The target is an antibiotic biosynthesis monooxygenase family protein from an unclassified Pseudomonas.

Target sequence: MPITAINTVAIHGIPGQAAPLHARLQQLLEVLLRHSGCATYGLIRSHEDDNTWIMTGYWYSAASLIEHLNMPCLGALFELTADRLATGLRFATYRIADSASS

Starting nanobody, numbered sequentially: EVQLVESGGGLVQAGGSLRLSCAASGFTSNDYSAYWYRQAPGKEREWVAAISSSGSTKYADSVKGRFTISRDNSKNTVYLQMNSLKPEDTAVYYCNVEVKRSEHITEFYWGQGTQVTVSS

Backbone model:
């Protein structure tokens, strides 16, 4: 099945908290990968800022991505800021570039 | 590089007043909602007040009539005026901002918190 939708979550981590932040994000990824509409979900870090973490989800449909954005398990992301592991979150969604065809 | 810095906390007698400030930097849009939360030791974080980009306000029942949220967009600052303070209001107060950049990009930021202690 083709990937048709992508989301990112950038996490602005607090310096010195990388190990506990990484552990929390890994646990969340394991839950998110169980979603049948999810092709893959990864965790990467910025080349420019060691405190910027990026989760990237790849989805078979926009509807599946919308379901994901409403899942209670995303509350774990907001807990990162409450637990003083992160100072901010940025949610973004994207479509696959289907250049010349419409 | 969005940063929120809370200030104005301190020690105050019951019945007294404090004004908290949340200075935001790193964004130029007034299209954001702002929130105050508080967390007392051993308790879950509790929502206190909200103000929308249009200026509409909402309050938790425990603070209605005593607390007022406001904003000064020229200073990119959100305020919480706290009157008739009670020992039960003792907590760390956190500012939170929700910025909608577009229908596809939403950002959330938290400050480090400011301690409010209300003595008997």
């Amino acid at each position: 099945m083709p990937i048709t939708a992508i989301n990112t979550v950038a996490i602005h981590g607090i310096p010195g908290q990388a190990a506990p932040l990484h552990a929390r994000l890994q646990q969340l990824l394991e839950v998110l990968l169980r979603h049948s509409g999810c092709a893959t979900y990864g965790l990467i870090r910025s080349h420019e800022d060691d405190n910027t973490w990026i989760m990237t989800g790849y989805w078979y449909s926009a509807a599946s991505l919308i379901e994901h954005l409403n899942m209670p398990c995303l509350g774990a992301l907001f807990e990162l800021t409450a637990d003083r592991l992160a100072t901010g979150l940025r949610f973004a969604t994207y479509r696959i570039a289907d250049s010349a065809s419409s | 590089e969005v940063q929120l810095v809370e200030s104005g906390g301190g020690l105050v007698q019951a019945g007294g007043s404090l004004r908290l400030s949340c200075a935001a930097s790193g964004f130029t849009s007034n299209d954001y909602s702002a929130y105050w939360y508080r967390q007392a030791p051993g308790k879950e974080r509790e929502w206190v007040a909200a103000i929308s980009s249009s200026g509409s306000t909402k309050y938790a029942d425990s603070v209605k009539g005593r607390f007022t949220i406001s904003r000064d967009n020229s200073k990119n600052t959100v305020y919480l005026q706290m009157n008739s303070l009670k020992p039960e209001d003792t907590a760390v107060y956190y500012c939170n901002v929700e910025v909608k950049r577009s229908e596809h990009i939403t950002e959330f930021y938290w400050g480090q918190g400011t301690q409010v202690t209300v003595s008997s």

Every structure here, and every gain or loss, is computed rather than measured.

## Trial 1: I105E and F108Y

For I105E with F108Y, both in the binder's CDR3 loop, the predicted outcome is a loss of affinity. Glu105 still lies against target Arg90 and Ala92. Phe108 packs against target Phe78 and Phe91 and makes a backbone hydrogen bond with Leu89; tyrosine keeps all but the Phe78 contact. Its hydroxyl may suit these nonpolar rings poorly, though either replacement could be responsible.

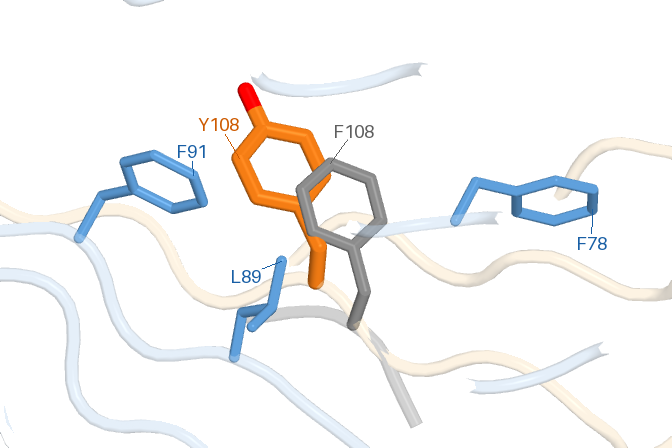
F108Y beside target Phe78, Leu89 and Phe91, with the old side chain gray, the new one orange and target residues blue. In every panel, a dashed line is a polar contact in that particular model; some don't hold up in repeat predictions, and the text doesn't count them.

## Trial 2: E107F

Next comes E107F, in CDR3. Modelled affinity for the target worsens sharply. The parent's Glu107 rests against target Arg90 and forms a salt bridge with it. With phenylalanine, no reliable binding arrangement emerges, plausibly because a neutral ring cannot supply that charge pairing.

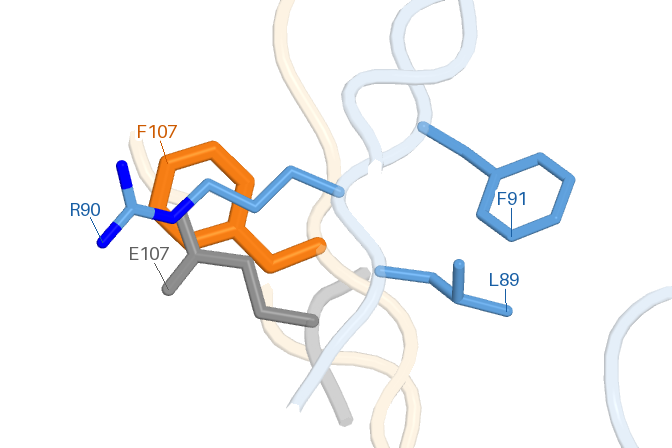
E107F with target Leu89, Arg90 and Phe91.

## Trial 3: I105N and Y109R

We try I105N with Y109R; binding drops steeply, according to the model. In the parent's CDR3, Ile105 touches target Arg90 and Ala92, while Tyr109 covers target Gly88. The variant cannot be placed with confidence. Both replacements put polar groups where there was largely nonpolar packing, and this trial cannot separate their effects.

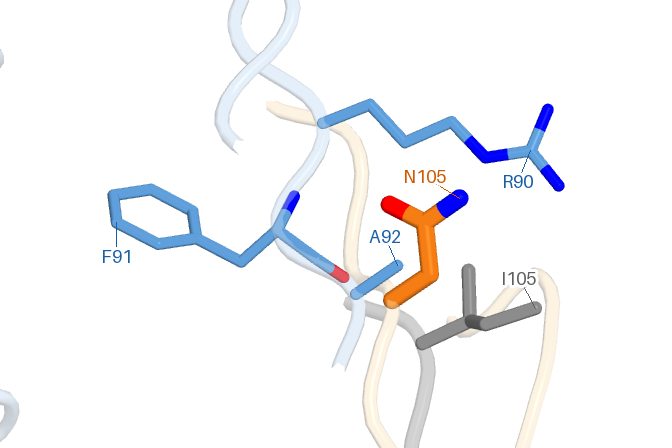
I105N, overlaid on the parent's pose, with target Arg90, Phe91 and Ala92.

## Trial 4: H104Q and F108W

For H104Q with F108W, the prediction is a large loss of affinity. CDR3's His104 holds target Thr93 through a backbone hydrogen bond and a second from its side chain. Glutamine could disturb that geometry, or tryptophan could crowd target Phe78 and Phe91. The modelled complex is too uncertain to tell us which.

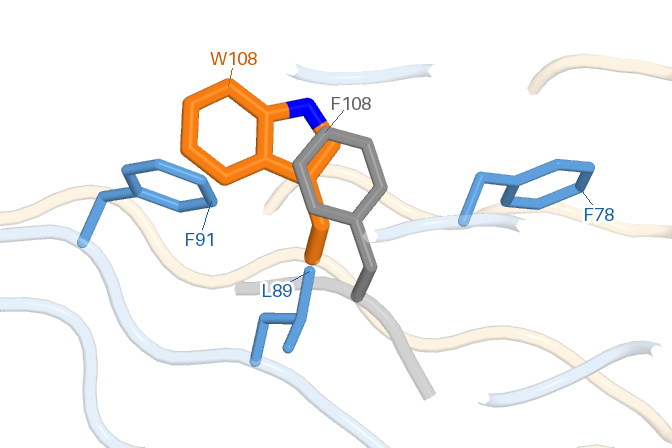
F108W with target Phe78, Leu89 and Phe91.

## Trial 5: V99I

Now take V99I, earlier in CDR3. Predicted affinity improves. Neither valine nor isoleucine makes a lasting contact with the target, so the contacts do not explain the gain. The extra carbon might help support the loop, but that is conjecture. This design becomes the parent, and Ile99 is carried forward.

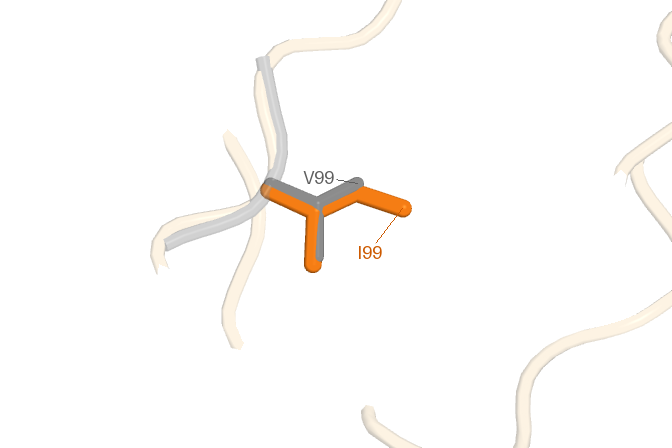
V99I, with no target residue near enough to show.

## Trial 6: F108L

We try F108L; binding falls sharply in the model. Leucine keeps the backbone bond with target Leu89 and the packing against Phe91, but loses Phe78. Binder Trp110 picks up a contact with target Gly88, which does not make up the difference. Hydrophobicity alone seems insufficient at 108, where the larger, flat ring reaches both target phenylalanines.

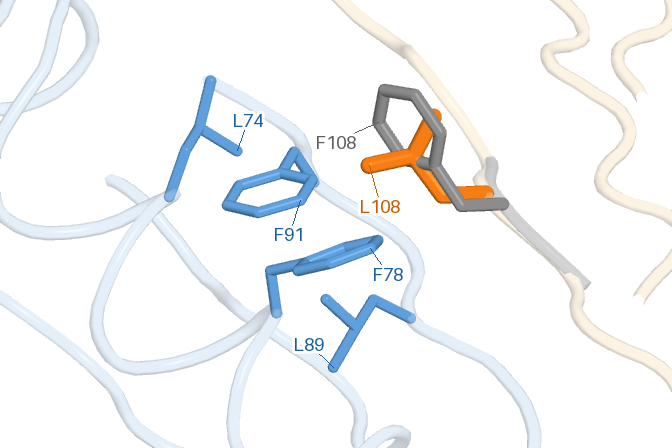
F108L among target Leu74, Phe78, Leu89 and Phe91.

## Trial 7: H104D

For H104D, the computed outcome is a large loss of affinity. Where histidine makes two hydrogen bonds with target Thr93, the aspartate variant has no dependable placement. A shorter, negatively charged side chain probably cannot reproduce the ring's reach and bonding.

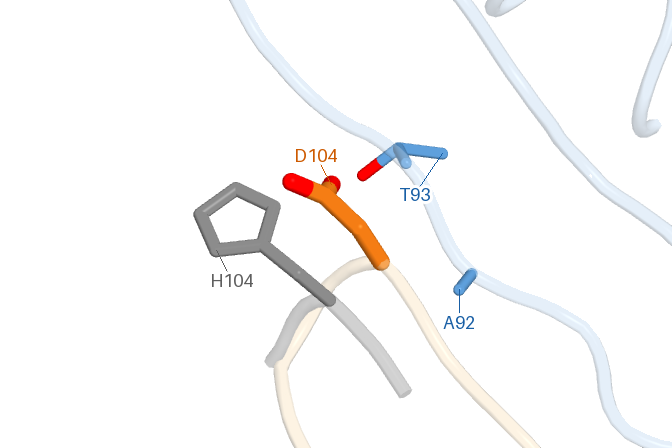
H104D, superimposed on the parent's pose, with target Ala92 and Thr93.

## Trial 8: E107D

Next is E107D. Predicted affinity worsens, although aspartate keeps both the packing and the salt bridge with target Arg90. Elsewhere, the binder's framework Arg45 loses its hydrogen bond to target Thr81 and its contact with Ala82, touching Phe78 instead. Binder Arg101 also comes near the like-charged target Arg90. Perhaps keeping the bridge with an acid one carbon shorter shifts the whole binder.

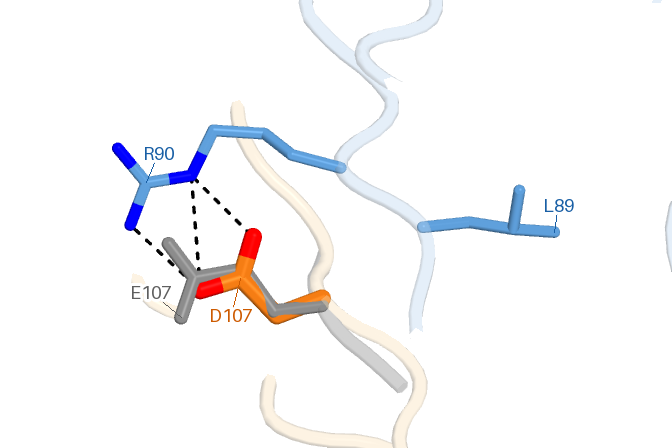
E107D with target Leu89 and Arg90.

## Trial 9: H104V

We try H104V; modelled binding drops steeply. Valine's side chain cannot hydrogen bond to target Thr93 as histidine's does, and no convincing complex emerges. This replacement adds no charge, which suggests that losing histidine's shape and bonding is costly in itself.

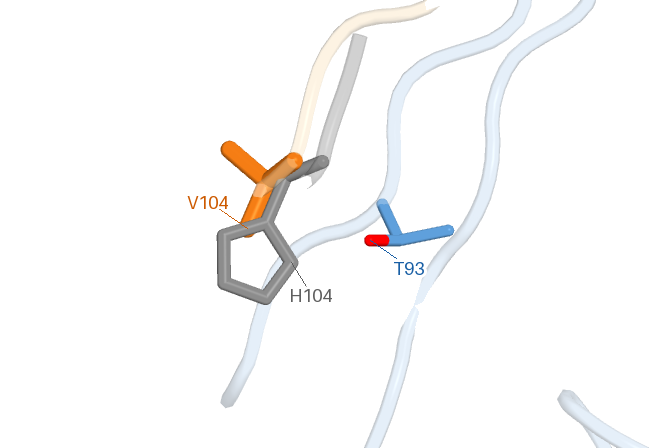
H104V beside target Thr93.

## Trial 10: H104W

For H104W, the prediction is a large loss of affinity, with the binder's position left uncertain. Tryptophan, like histidine, has a ring nitrogen that can donate a hydrogen bond. But it sits in a bulkier ring system, which may be unable to present it to target Thr93.

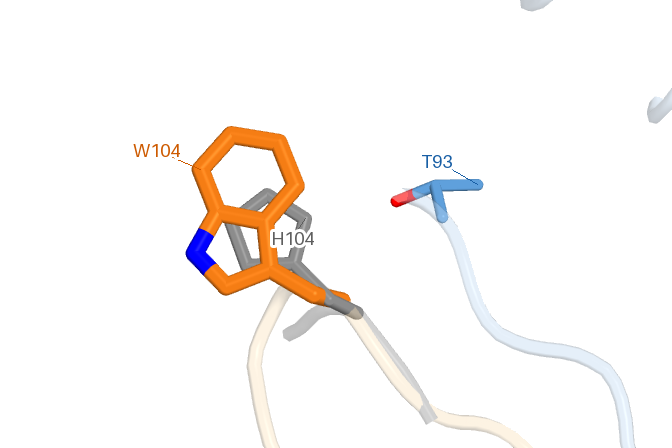
H104W beside target Thr93.

## Trial 11: I105F and F108Y

Now we pair I105F with F108Y. Computed affinity worsens greatly. Phe105 still meets target Arg90 and Ala92, and this time Tyr108 keeps Phe78 as well as Phe91 and the Leu89 backbone bond. The contacts therefore leave the loss unexplained. Both pairs containing Tyr108 fare poorly, but since each also changes 105, we cannot pin the result on tyrosine.

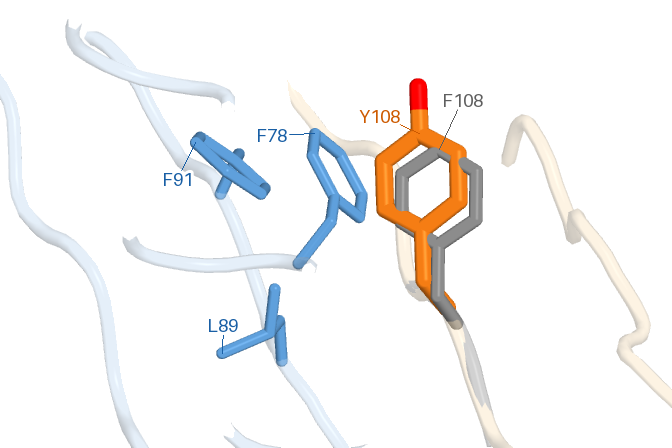
F108Y with target Phe78, Leu89 and Phe91.

## Trial 12: I105N

We try I105N alone; binding falls sharply, by the model's estimate. Isoleucine's packing against target Arg90 and Ala92 gives way to an unresolved interface. So asparagine is damaging even without Y109R. A short, polar amide is probably a poor match for the alanine's methyl group and the arginine's hydrocarbon stem.

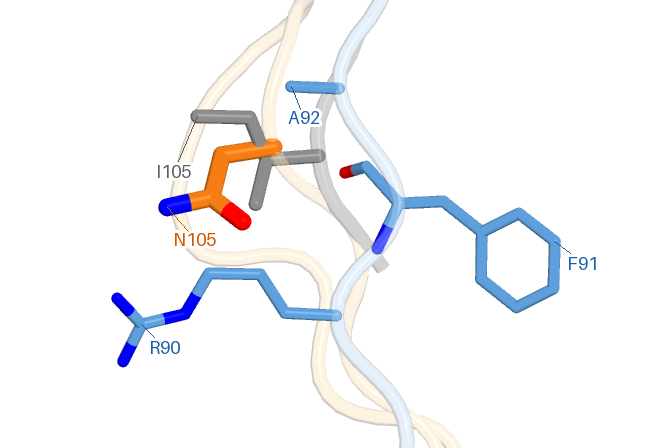
I105N with target Arg90, Phe91 and Ala92.

## Trial 13: S54T and H104Y

For S54T with H104Y, the predicted outcome is a loss of affinity. Position 54, in CDR2, has no consistent target contact with either residue. Tyr104 keeps the backbone bond with target Thr93 but lacks histidine's side-chain bond. That is the likelier cause, although the pair is not separated. The loss is milder than in the earlier trials at 104, so a single aromatic ring may be a partial substitute.

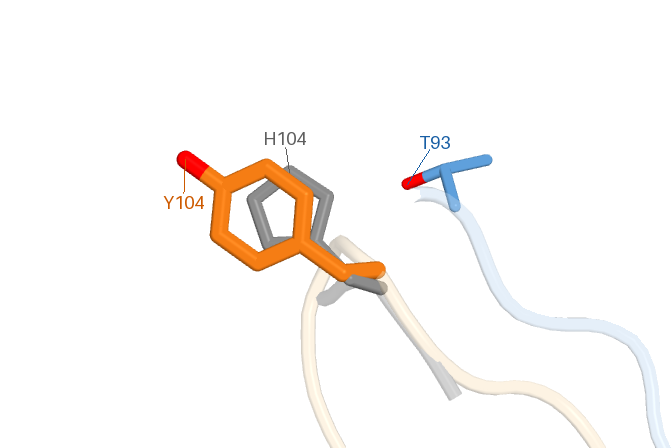
H104Y beside target Thr93.

## Trial 14: Y109I

Next comes Y109I. Modelled affinity worsens sharply. Tyrosine lies against target Gly88, whereas isoleucine only grazes His12, Thr87 and Gly88. Binder Arg45 gains a hydrogen bond to target Thr81's backbone, while binder Arg101 approaches the like-charged target Arg90. Glycine has no side chain, so it leaves a flat patch that a ring probably covers better than a branched chain.

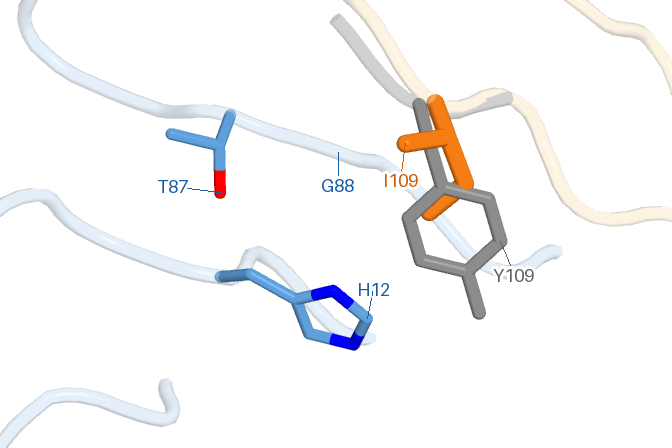
Y109I with target His12, Thr87 and Gly88.

## Trial 15: Y109M

We try Y109M; predicted binding drops, though less than with isoleucine. Methionine preserves tyrosine's contact with target Gly88, so the contacts alone do not show why. Its flexible chain may reach the patch while offering less flat surface than a ring.

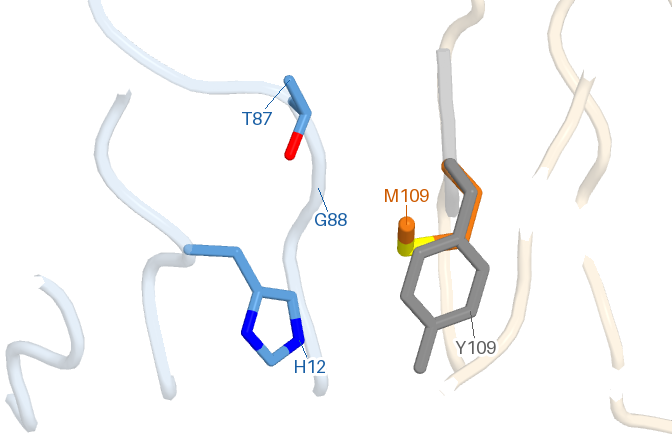
Y109M with target His12, Thr87 and Gly88.

## Trial 16: F108D

For F108D, the computed result is a large loss of affinity. Aspartate keeps the backbone bond with target Leu89 but loses the packing against both Phe78 and Phe91. A small, charged group suits this nonpolar site poorly, and the backbone bond apparently cannot compensate.

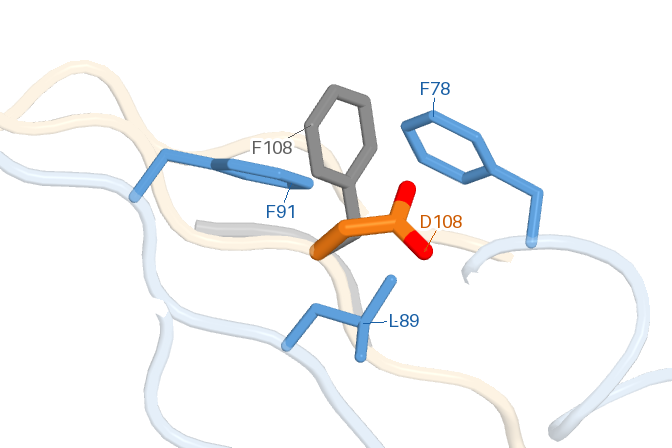
F108D with target Phe78, Leu89 and Phe91.

## Trial 17: I105V and Y109W

Now we combine I105V with Y109W. Predicted affinity improves. Valine, branched and nonpolar like isoleucine, keeps the contacts with target Arg90 and Ala92. Tryptophan still covers target Gly88 and also reaches His12. The gain comes despite binder Glu1 approaching the like-charged target Asp49. The broader ring is an appealing explanation, but neither replacement is tested alone. Both join Ile99 in the new parent.

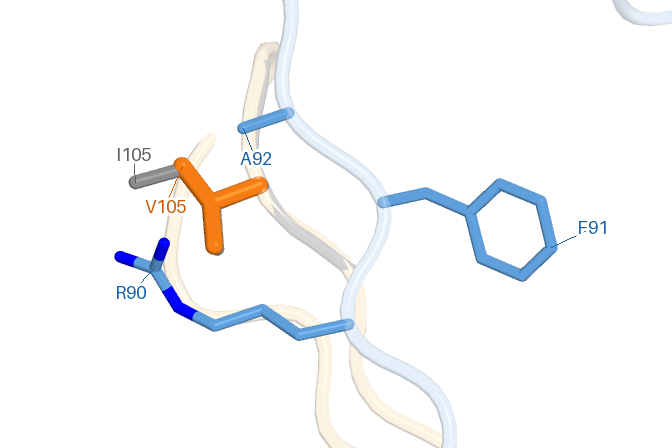
I105V with target Arg90, Phe91 and Ala92.

## Trial 18: E107Y

We try E107Y; binding drops steeply in the model, which finds no trustworthy arrangement. Tyrosine can hydrogen bond, but it cannot replace glutamate's salt bridge with target Arg90. Together with phenylalanine and aspartate, this suggests that both charge and length matter at 107. The parent stays unchanged.

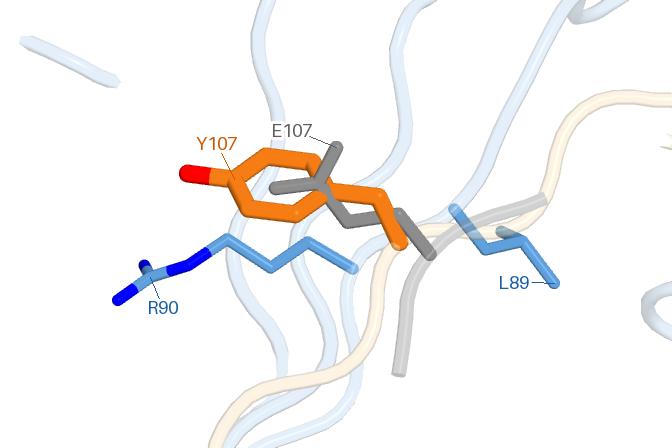
E107Y with target Leu89 and Arg90.

## What the target wants

The best design is the one from trial 17, carrying V99I, I105V and Y109W. It is predicted to bind far better than the start, and its interface is modelled with confidence.

Final sequence: EVQLVESGGGLVQAGGSLRLSCAASGFTSNDYSAYWYRQAPGKEREWVAAISSSGSTKYADSVKGRFTISRDNSKNTVYLQMNSLKPEDTAVYYCNVEIKRSEHVTEFWWGQGTQVTVSS

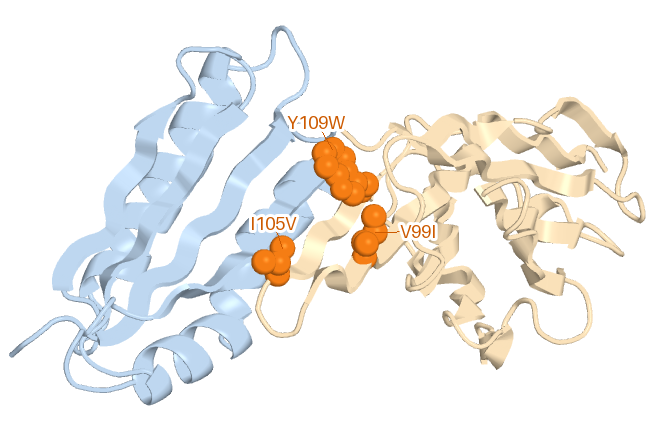
The whole final complex, with the target pale blue, the binder pale orange and the side chains that differ from the start as orange spheres.

The predictions favor a binder that runs alongside the target strand from Thr87 to Thr93. Binder His104, Thr106, Phe108 and Trp110 make backbone hydrogen bonds with target Thr93, Phe91, Leu89 and Thr87, respectively. The framework adds support: binder Arg45 meets target Phe78, Thr81 and Ala82, Trp110 also meets Thr81, and Tyr94 and Gly111 meet Arg84. These framework positions are never varied, so their importance is untested.

Along the binder's CDR3, the predictions favor histidine at 104 to bond with target Thr93, and a compact, branched, nonpolar residue at 105 against Arg90 and Ala92. They favor glutamate at 107 to pair with Arg90, and phenylalanine at 108 to span Phe78 and Phe91. At 109 they favor a broad aromatic ring over Gly88, with tryptophan extending to His12. Isoleucine at 99 helps for reasons the contacts do not reveal.

The same predictions argue against replacing His104, putting asparagine at 105, shortening or neutralizing the acid at 107, or giving up the rings at 108 and 109. Several variants keep their contacts and still lose predicted affinity, so the size and shape of each side chain appear to matter even when its partners stay the same.